Designing a minibinder against an EssD-like protein

The target is the type VII secretion system protein EssD-like domain-containing protein from Sphingomonadales.

Target sequence: MRHVTRNGYDYEIDAGGRTRKVSGDLDTTQTPLRSRTAQVQAGGSDRRSSDDGGHYIAARFNGPTDAFNHFAQDANFNRGRYRALEDEWARDKKTGNSVFVKIMPVYKGTSQRPSSLNIWFTVNGHLKSAKLPNESGKIQHEK

Starting binder sequence: SEADYEANDLVLEAAQEAYRKAGDPGAPESLEVVSIVLRFVGDELSADEAYARLRAVLARLDQ

Computed backbone of the complex, before any changes:
């Protein structure tokens, strides 16, 4: 397991180059450049034709441009539930709250495409969690 | 380890179940669940350690 820190976020990356954990305090004070290469290459051969090159930590939270911050993301998941969660975090940050996240992608076998995300987050120390499938459709996991 | 990452799903499921069964956010079991998970999120507990502690909470709630 390789450990990397970028832009204040801690990543754990397995021998196959798959991100297994990302965690950190969300930062809205900086906006990095985006990497088109990292976005188009996410998921490798396991990427679906309809996937987006999603970010674990969005650019609006100073998410790094490195490949390990990207995943092959179902486009409906990207636009729907994951976007809604990111919007919630952005509102929390805008109102002056601290937001800490820990994201643990789940994989089947040797796939380079996560099947779901286990997400823990705190807002001013108040714990919330979600288990979000990387698929189309409605999945509701609120605490 | 791979076991740690596999245990993460179990931690999430156990925490949600224990918190639901405790019923009241102020109950001792609810506060214990939150404490265990915060220590896991802060990397003070491994997933295996967090899971074992959450299973103990569940066992007490099922009595």

Every structure and binding outcome here is computed, with no laboratory measurement behind it.

The starting binder, our first template, has no reliably modelled position on the target. What happens with D9N and Q16W in its helix 1 and F40L in helix 2?

Prediction: The candidate scores below the template and is dropped. Its placement is also uncertain, so contacts cannot explain why.

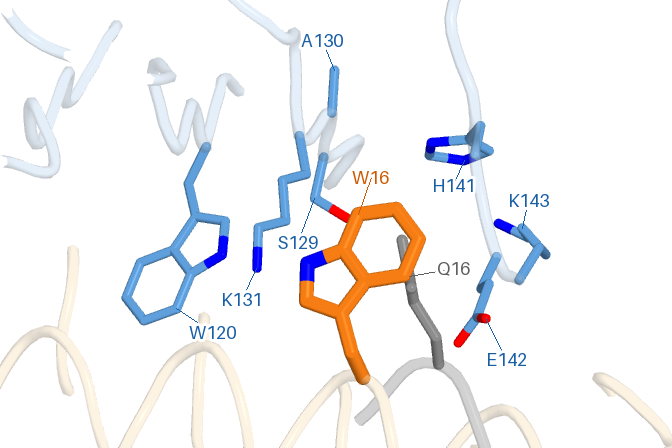
Q16W with target W120, S129, A130, K131 and H141 to K143, showing the old side chain in gray, the new in orange and target residues in blue. These views use one predicted model apiece and draw its polar contacts as dashes; the text goes by what most predictions agree on, which may be fewer bonds.

What about E17R, reversing a charge on helix 1, together with L38F, adding a ring to helix 2?

Prediction: The pair is expected to hurt. No dependable binding arrangement emerges, and the template stays.

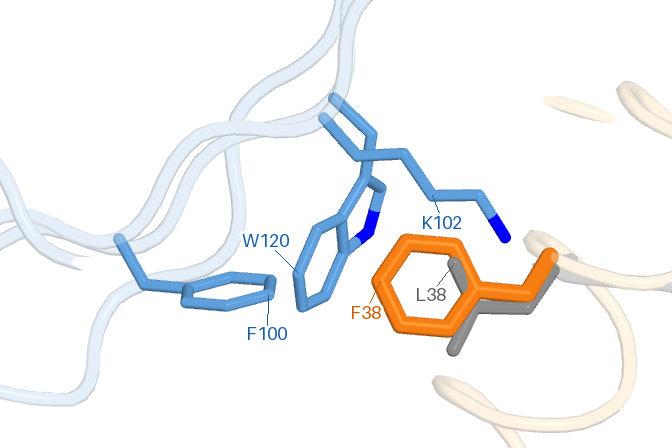
L38F with target F100, K102 and W120, the old binder overlaid on the new pose.

How does a lone charge reversal on helix 1, D9K, fare?

Prediction: It scores about level with the template and is not kept. The binder's position remains unresolved.

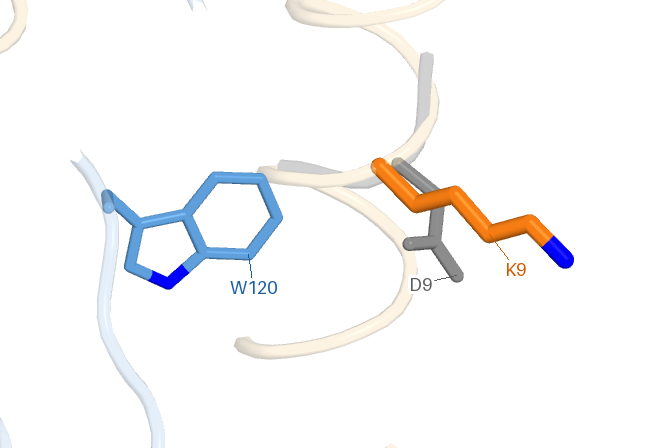
D9K with target W120, the old binder overlaid on the new pose.

What if Q16R replaces a neutral amide on helix 1 with a positive side chain?

Prediction: Arginine is predicted to impair binding, though no trustworthy contacts reveal the cause. The binder keeps Q16.

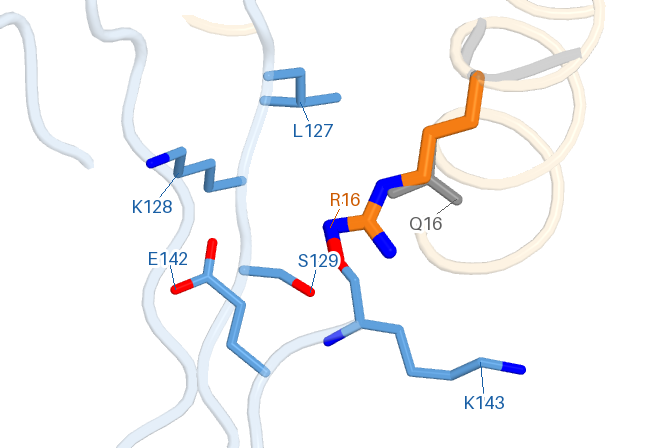
Q16R with target L127, K128, S129, E142 and K143, the old binder overlaid on the new pose.

Does it matter if E17A trims a helix 1 glutamate to alanine?

Prediction: Computed binding is essentially unchanged, and the placement is still uncertain. The template stands.

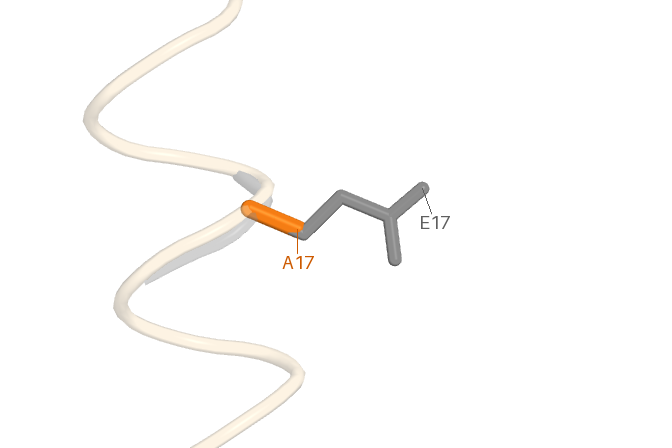
E17A, with no target residue near enough to draw.

Suppose that position takes serine, E17S, while A56P puts proline in helix 3. What follows?

Prediction: This candidate scores far above the template and replaces it. The binder now has a defined position, yet neither new residue consistently touches the target. The effect may be indirect, perhaps through the arrangement of the helices, and this comparison cannot separate the two changes.

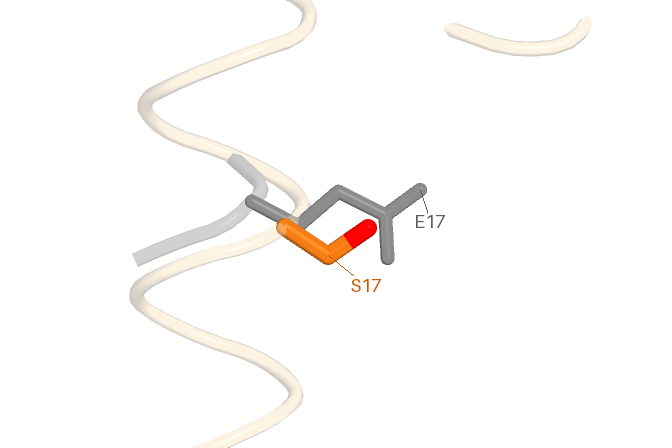
E17S, with no target residue within drawing range.

Binder D9 now hydrogen-bonds to target N118 and forms a salt bridge with target K131, while binder S17 and R55 (helix 3) have no regular partners across the interface. What do D9T, S17E and R55K do together?

Prediction: They are strongly disfavored by the calculation and are discarded. The placement becomes uncertain again. Losing the salt bridge or restoring glutamate at position 17 could contribute, but neither is tested alone here.

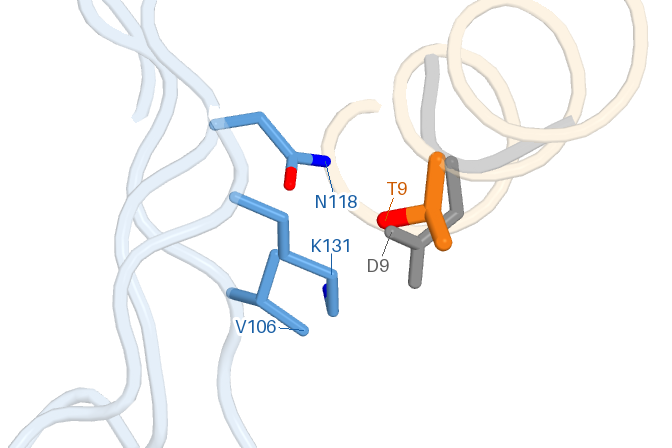
D9T with target V106, N118 and K131, the candidate overlaid on the template's pose.

Binder A15, on helix 1, makes no lasting contact with the target. What comes of A15E?

Prediction: The change is predicted to improve binding greatly and enters the template. Binder E15 hydrogen-bonds to target W120 and S129, probably because its carboxylate reaches donors that alanine cannot use. Binder L12 also gains contact with target A130, and binder Q16 a hydrogen bond to target S129, while binder Y19 leaves target K143.

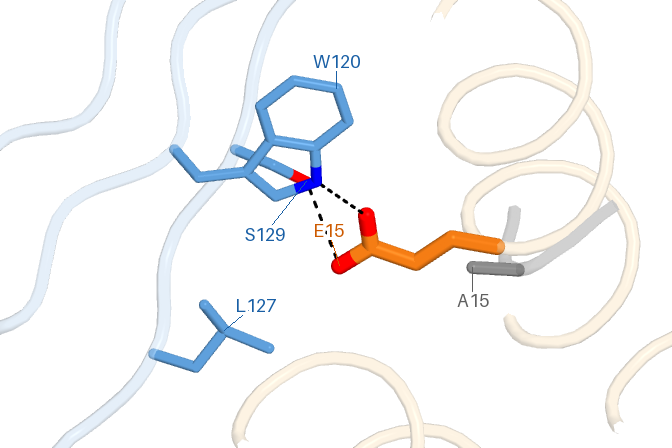
A15E with target W120, L127 and S129.

Binder S17 still lacks a consistent target partner. What if S17E alone restores the original glutamate?

Prediction: The two designs score about the same, so serine stays. Glutamate finds no partner either. This hints that A56P mattered more in the earlier pair, although binder E15 may now mask an effect at position 17.

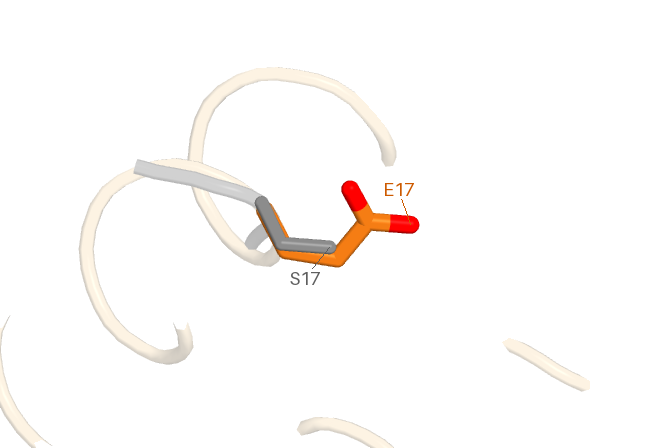
S17E, with no target residue close enough to show.

On helix 1, binder E2 forms a salt bridge with target R20, and binder N8 touches target M104 and hydrogen-bonds to N118. On helix 2, V37 rests against target L127. How do E2Q, N8F and V37F fare?

Prediction: The candidate is expected to be a much weaker binder and is set aside. It cannot be placed reliably. Lost polar bonds and crowding by two rings are both plausible causes.

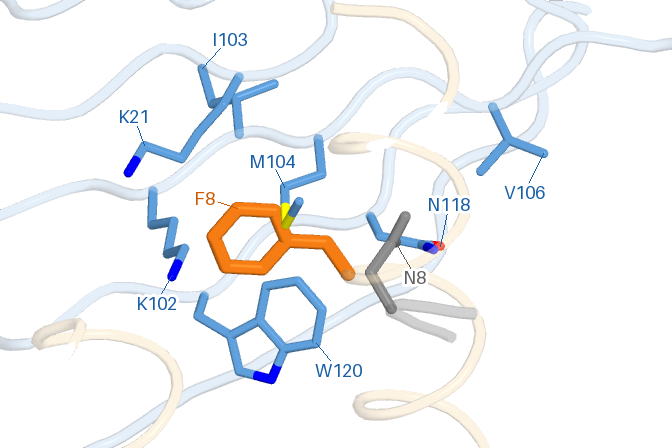
N8F with target K21, K102, I103, M104, V106, N118 and W120, the candidate overlaid on the template's pose.

Binder F40 lies against target K102, M104 and W120, its backbone hydrogen-bonded to K102. Binder D9 still engages target N118 and K131, and binder R55 has no steady partner. What about D9T, F40W and R55K?

Prediction: The combination is expected to help and becomes the template. Binder W40 keeps the phenylalanine's contacts, T9 retains the bond to target N118, and binder K55 stays unengaged. The salt bridges from binder positions 9 and 2 both disappear. The larger ring may cover its patch more fully, but no single change can take the credit.

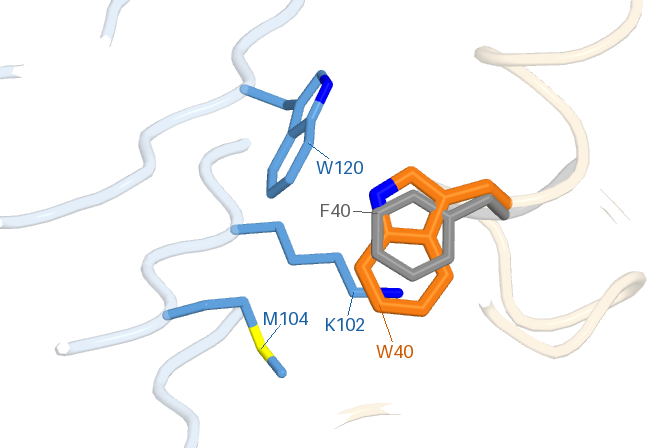
F40W with target K102, M104 and W120.

Binder N8 now sits against target M104 and W120 while hydrogen-bonding to N118. What does N8L, similar in size but nonpolar, do?

Prediction: Leucine scores far below asparagine and is rejected. The model no longer settles on a placement. Since leucine's side chain cannot hydrogen-bond, the link to target N118 appears important.

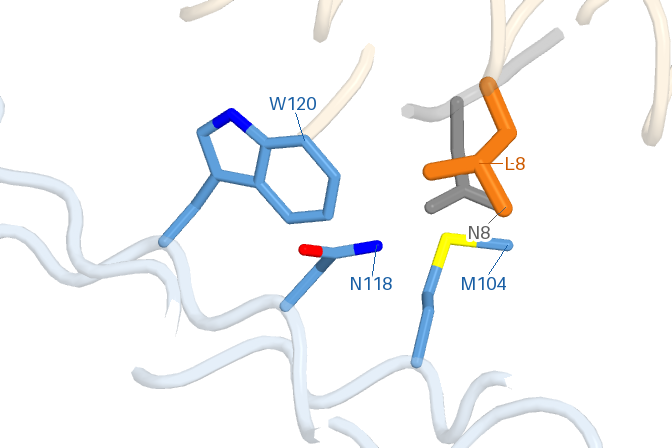
N8L with target M104, N118 and W120.

On helix 1, binder D4 only grazes target M104, while binder V11 leans on target W120. What happens when D4V and V11E swap their chemistries?

Prediction: The swap is predicted to impair binding severely and is not kept. No reliable pose remains. A charge replacing nonpolar contact with the tryptophan may be costly, though D4V could share the blame.

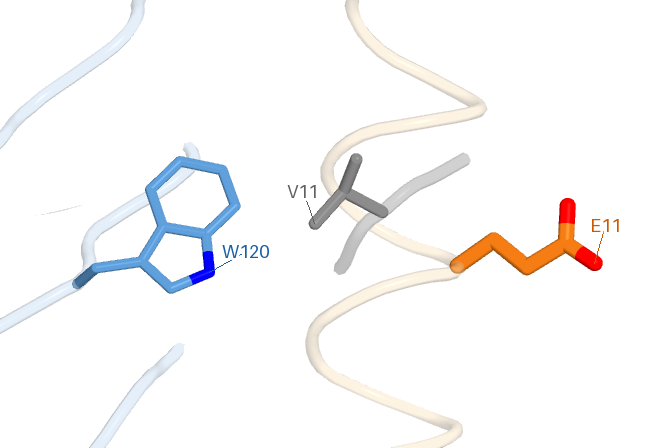
V11E with target W120.

Binder N8 and W40 both touch target M104 and W120, bonding to target N118 and K102 respectively, while binder S17 is unengaged. How do N8Q, S17E and W40H compare?

Prediction: The calculation disfavors them, and the template holds. Binder Q8 keeps the bond to target N118 and adds bonds to the target backbone at M104 and P105, but leaves W120. Binder H40 keeps its backbone bond, yet its ring meets only target W120. Binder E2 regains target R20, and binder V37 reaches target W120. The lost packing may outweigh these gains.

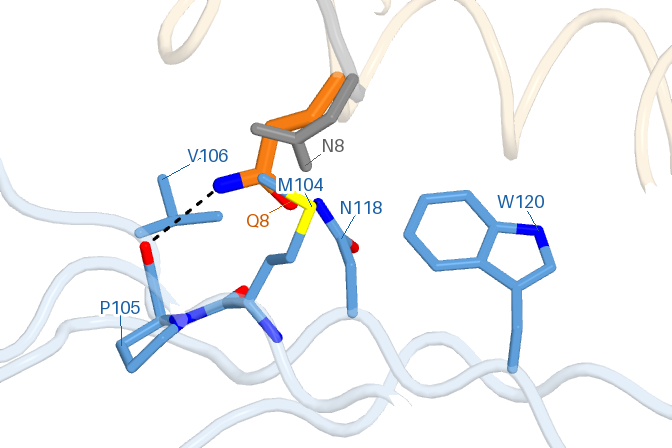
N8Q with target M104, P105, V106, N118 and W120.

Binder L12 nestles among target N118, W120, A130 and K131, its neighbor E13 brushes target K131, and binder L38 contacts target L127. What results from L12P, E13P and L38E?

Prediction: These changes are expected to hurt badly and are dropped. The placement turns uncertain. Consecutive prolines probably disrupt helix 1, and glutamate is an unlikely partner for a leucine.

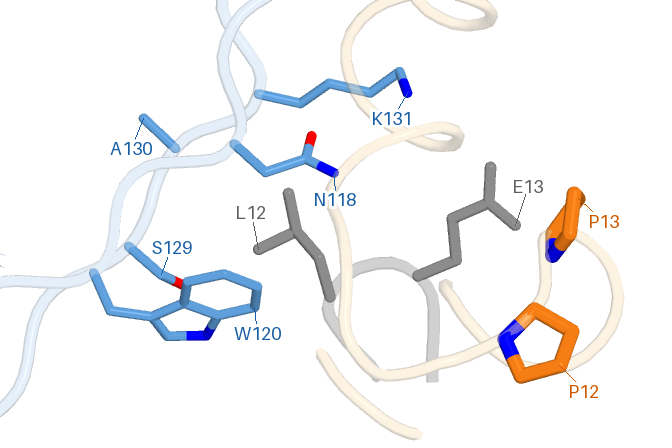
L12P and E13P with target N118, W120, S129, A130 and K131, the candidate overlaid on the template's pose.

What if binder L12, in that same cluster, changes alone to an aromatic residue through L12F?

Prediction: This is expected to be a weaker binder, so leucine stays. The ring trades target N118 for S129, and binder V11 loses target W120, although binder E2 pairs with target R20 again. The extra bulk may shift helix 1.

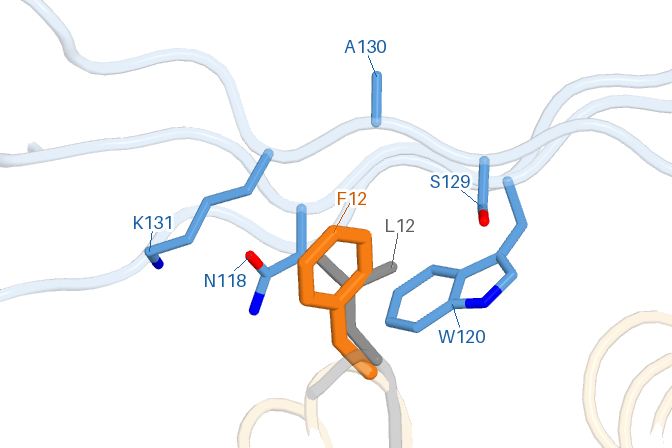
L12F with target N118, W120, S129, A130 and K131.

Binder T9 hydrogen-bonds to target N118, and binder W40 covers target K102, M104 and W120. How do two tyrosines, T9Y and W40Y, perform?

Prediction: The candidate scores far below the template, which is retained. Without a dependable pose, crowding at position 9 cannot be told apart from a poorer fit at position 40.

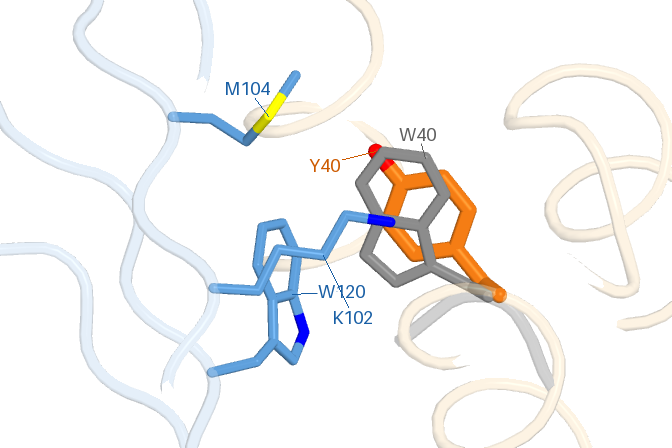
W40Y with target K102, M104 and W120, the candidate overlaid on the template's pose.

Binder Y5, on helix 1, touches target M1, E12, R20 and M104 and hydrogen-bonds to that glutamate. Binder T9 bonds to target N118, and binder V41, on helix 2, meets target F100 and W120. What do Y5D, T9S and V41L bring?

Prediction: They are heavily disfavored by the calculation and are not adopted. Binder D5 contacts only target R20, with a salt bridge. Binder S9 keeps its bond, and L41 trades target F100 for K102. The hydrogen bonds from binder N8 and W40 vanish, as does the packing of V11. A salt bridge seemingly cannot replace tyrosine's broad contact, though the other changes may contribute.

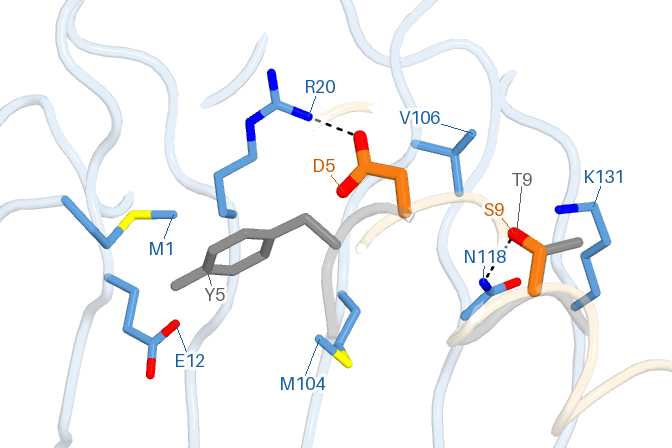
Y5D and T9S with target M1, E12, R20, M104, V106, N118 and K131.

The best design overall carries D9T, A15E, E17S, F40W, R55K and A56P. It has a confidently modelled interface and is predicted to bind far better than the start.

Final sequence: SEADYEANTLVLEAEQSAYRKAGDPGAPESLEVVSIVLRWVGDELSADEAYARLKPVLARLDQ

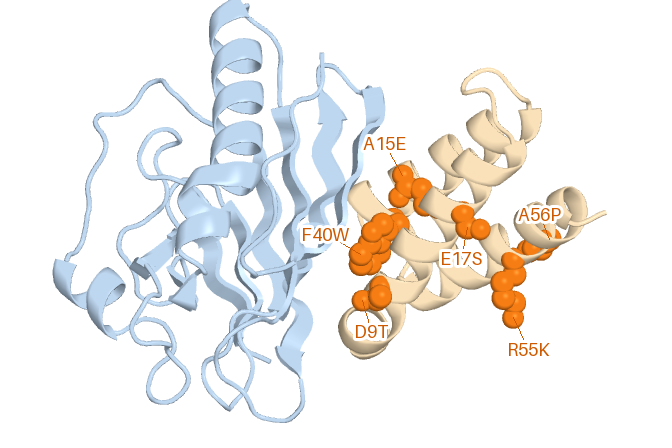
The final complex, with the target pale blue, the binder pale orange and side chains that differ from the start as orange spheres.

The predictions favor a binder that lays two helices across the target's strands around W120. On helix 1, they favor aliphatic V11 and L12 against that tryptophan, with aromatic Y5 spanning target M1, E12, R20 and M104. On helix 2, binder W40 covers target K102, M104 and W120, binder V41 meets target F100 and W120, and nonpolar binder V34, V37 and L38 gather at target L127.

Polar side chains complete the favored interface. The clearest single-change evidence supports glutamate at binder position 15, bonding to target W120 and S129, and asparagine at position 8, bonding to target N118. Binder T9 and Q16 add bonds to target N118 and S129 respectively, and binder loop residue D43 forms salt bridges with target K21 and K102. Binder S17 and P56 are favored as a pair for reasons the contacts do not explain.

The predictions disfavor leucine at binder position 8 and phenylalanine at 12. Less certainly, because the changes came in groups, they also argue against prolines in helix 1, acidic residues at positions 5, 11 and 38, and histidine or tyrosine in place of W40.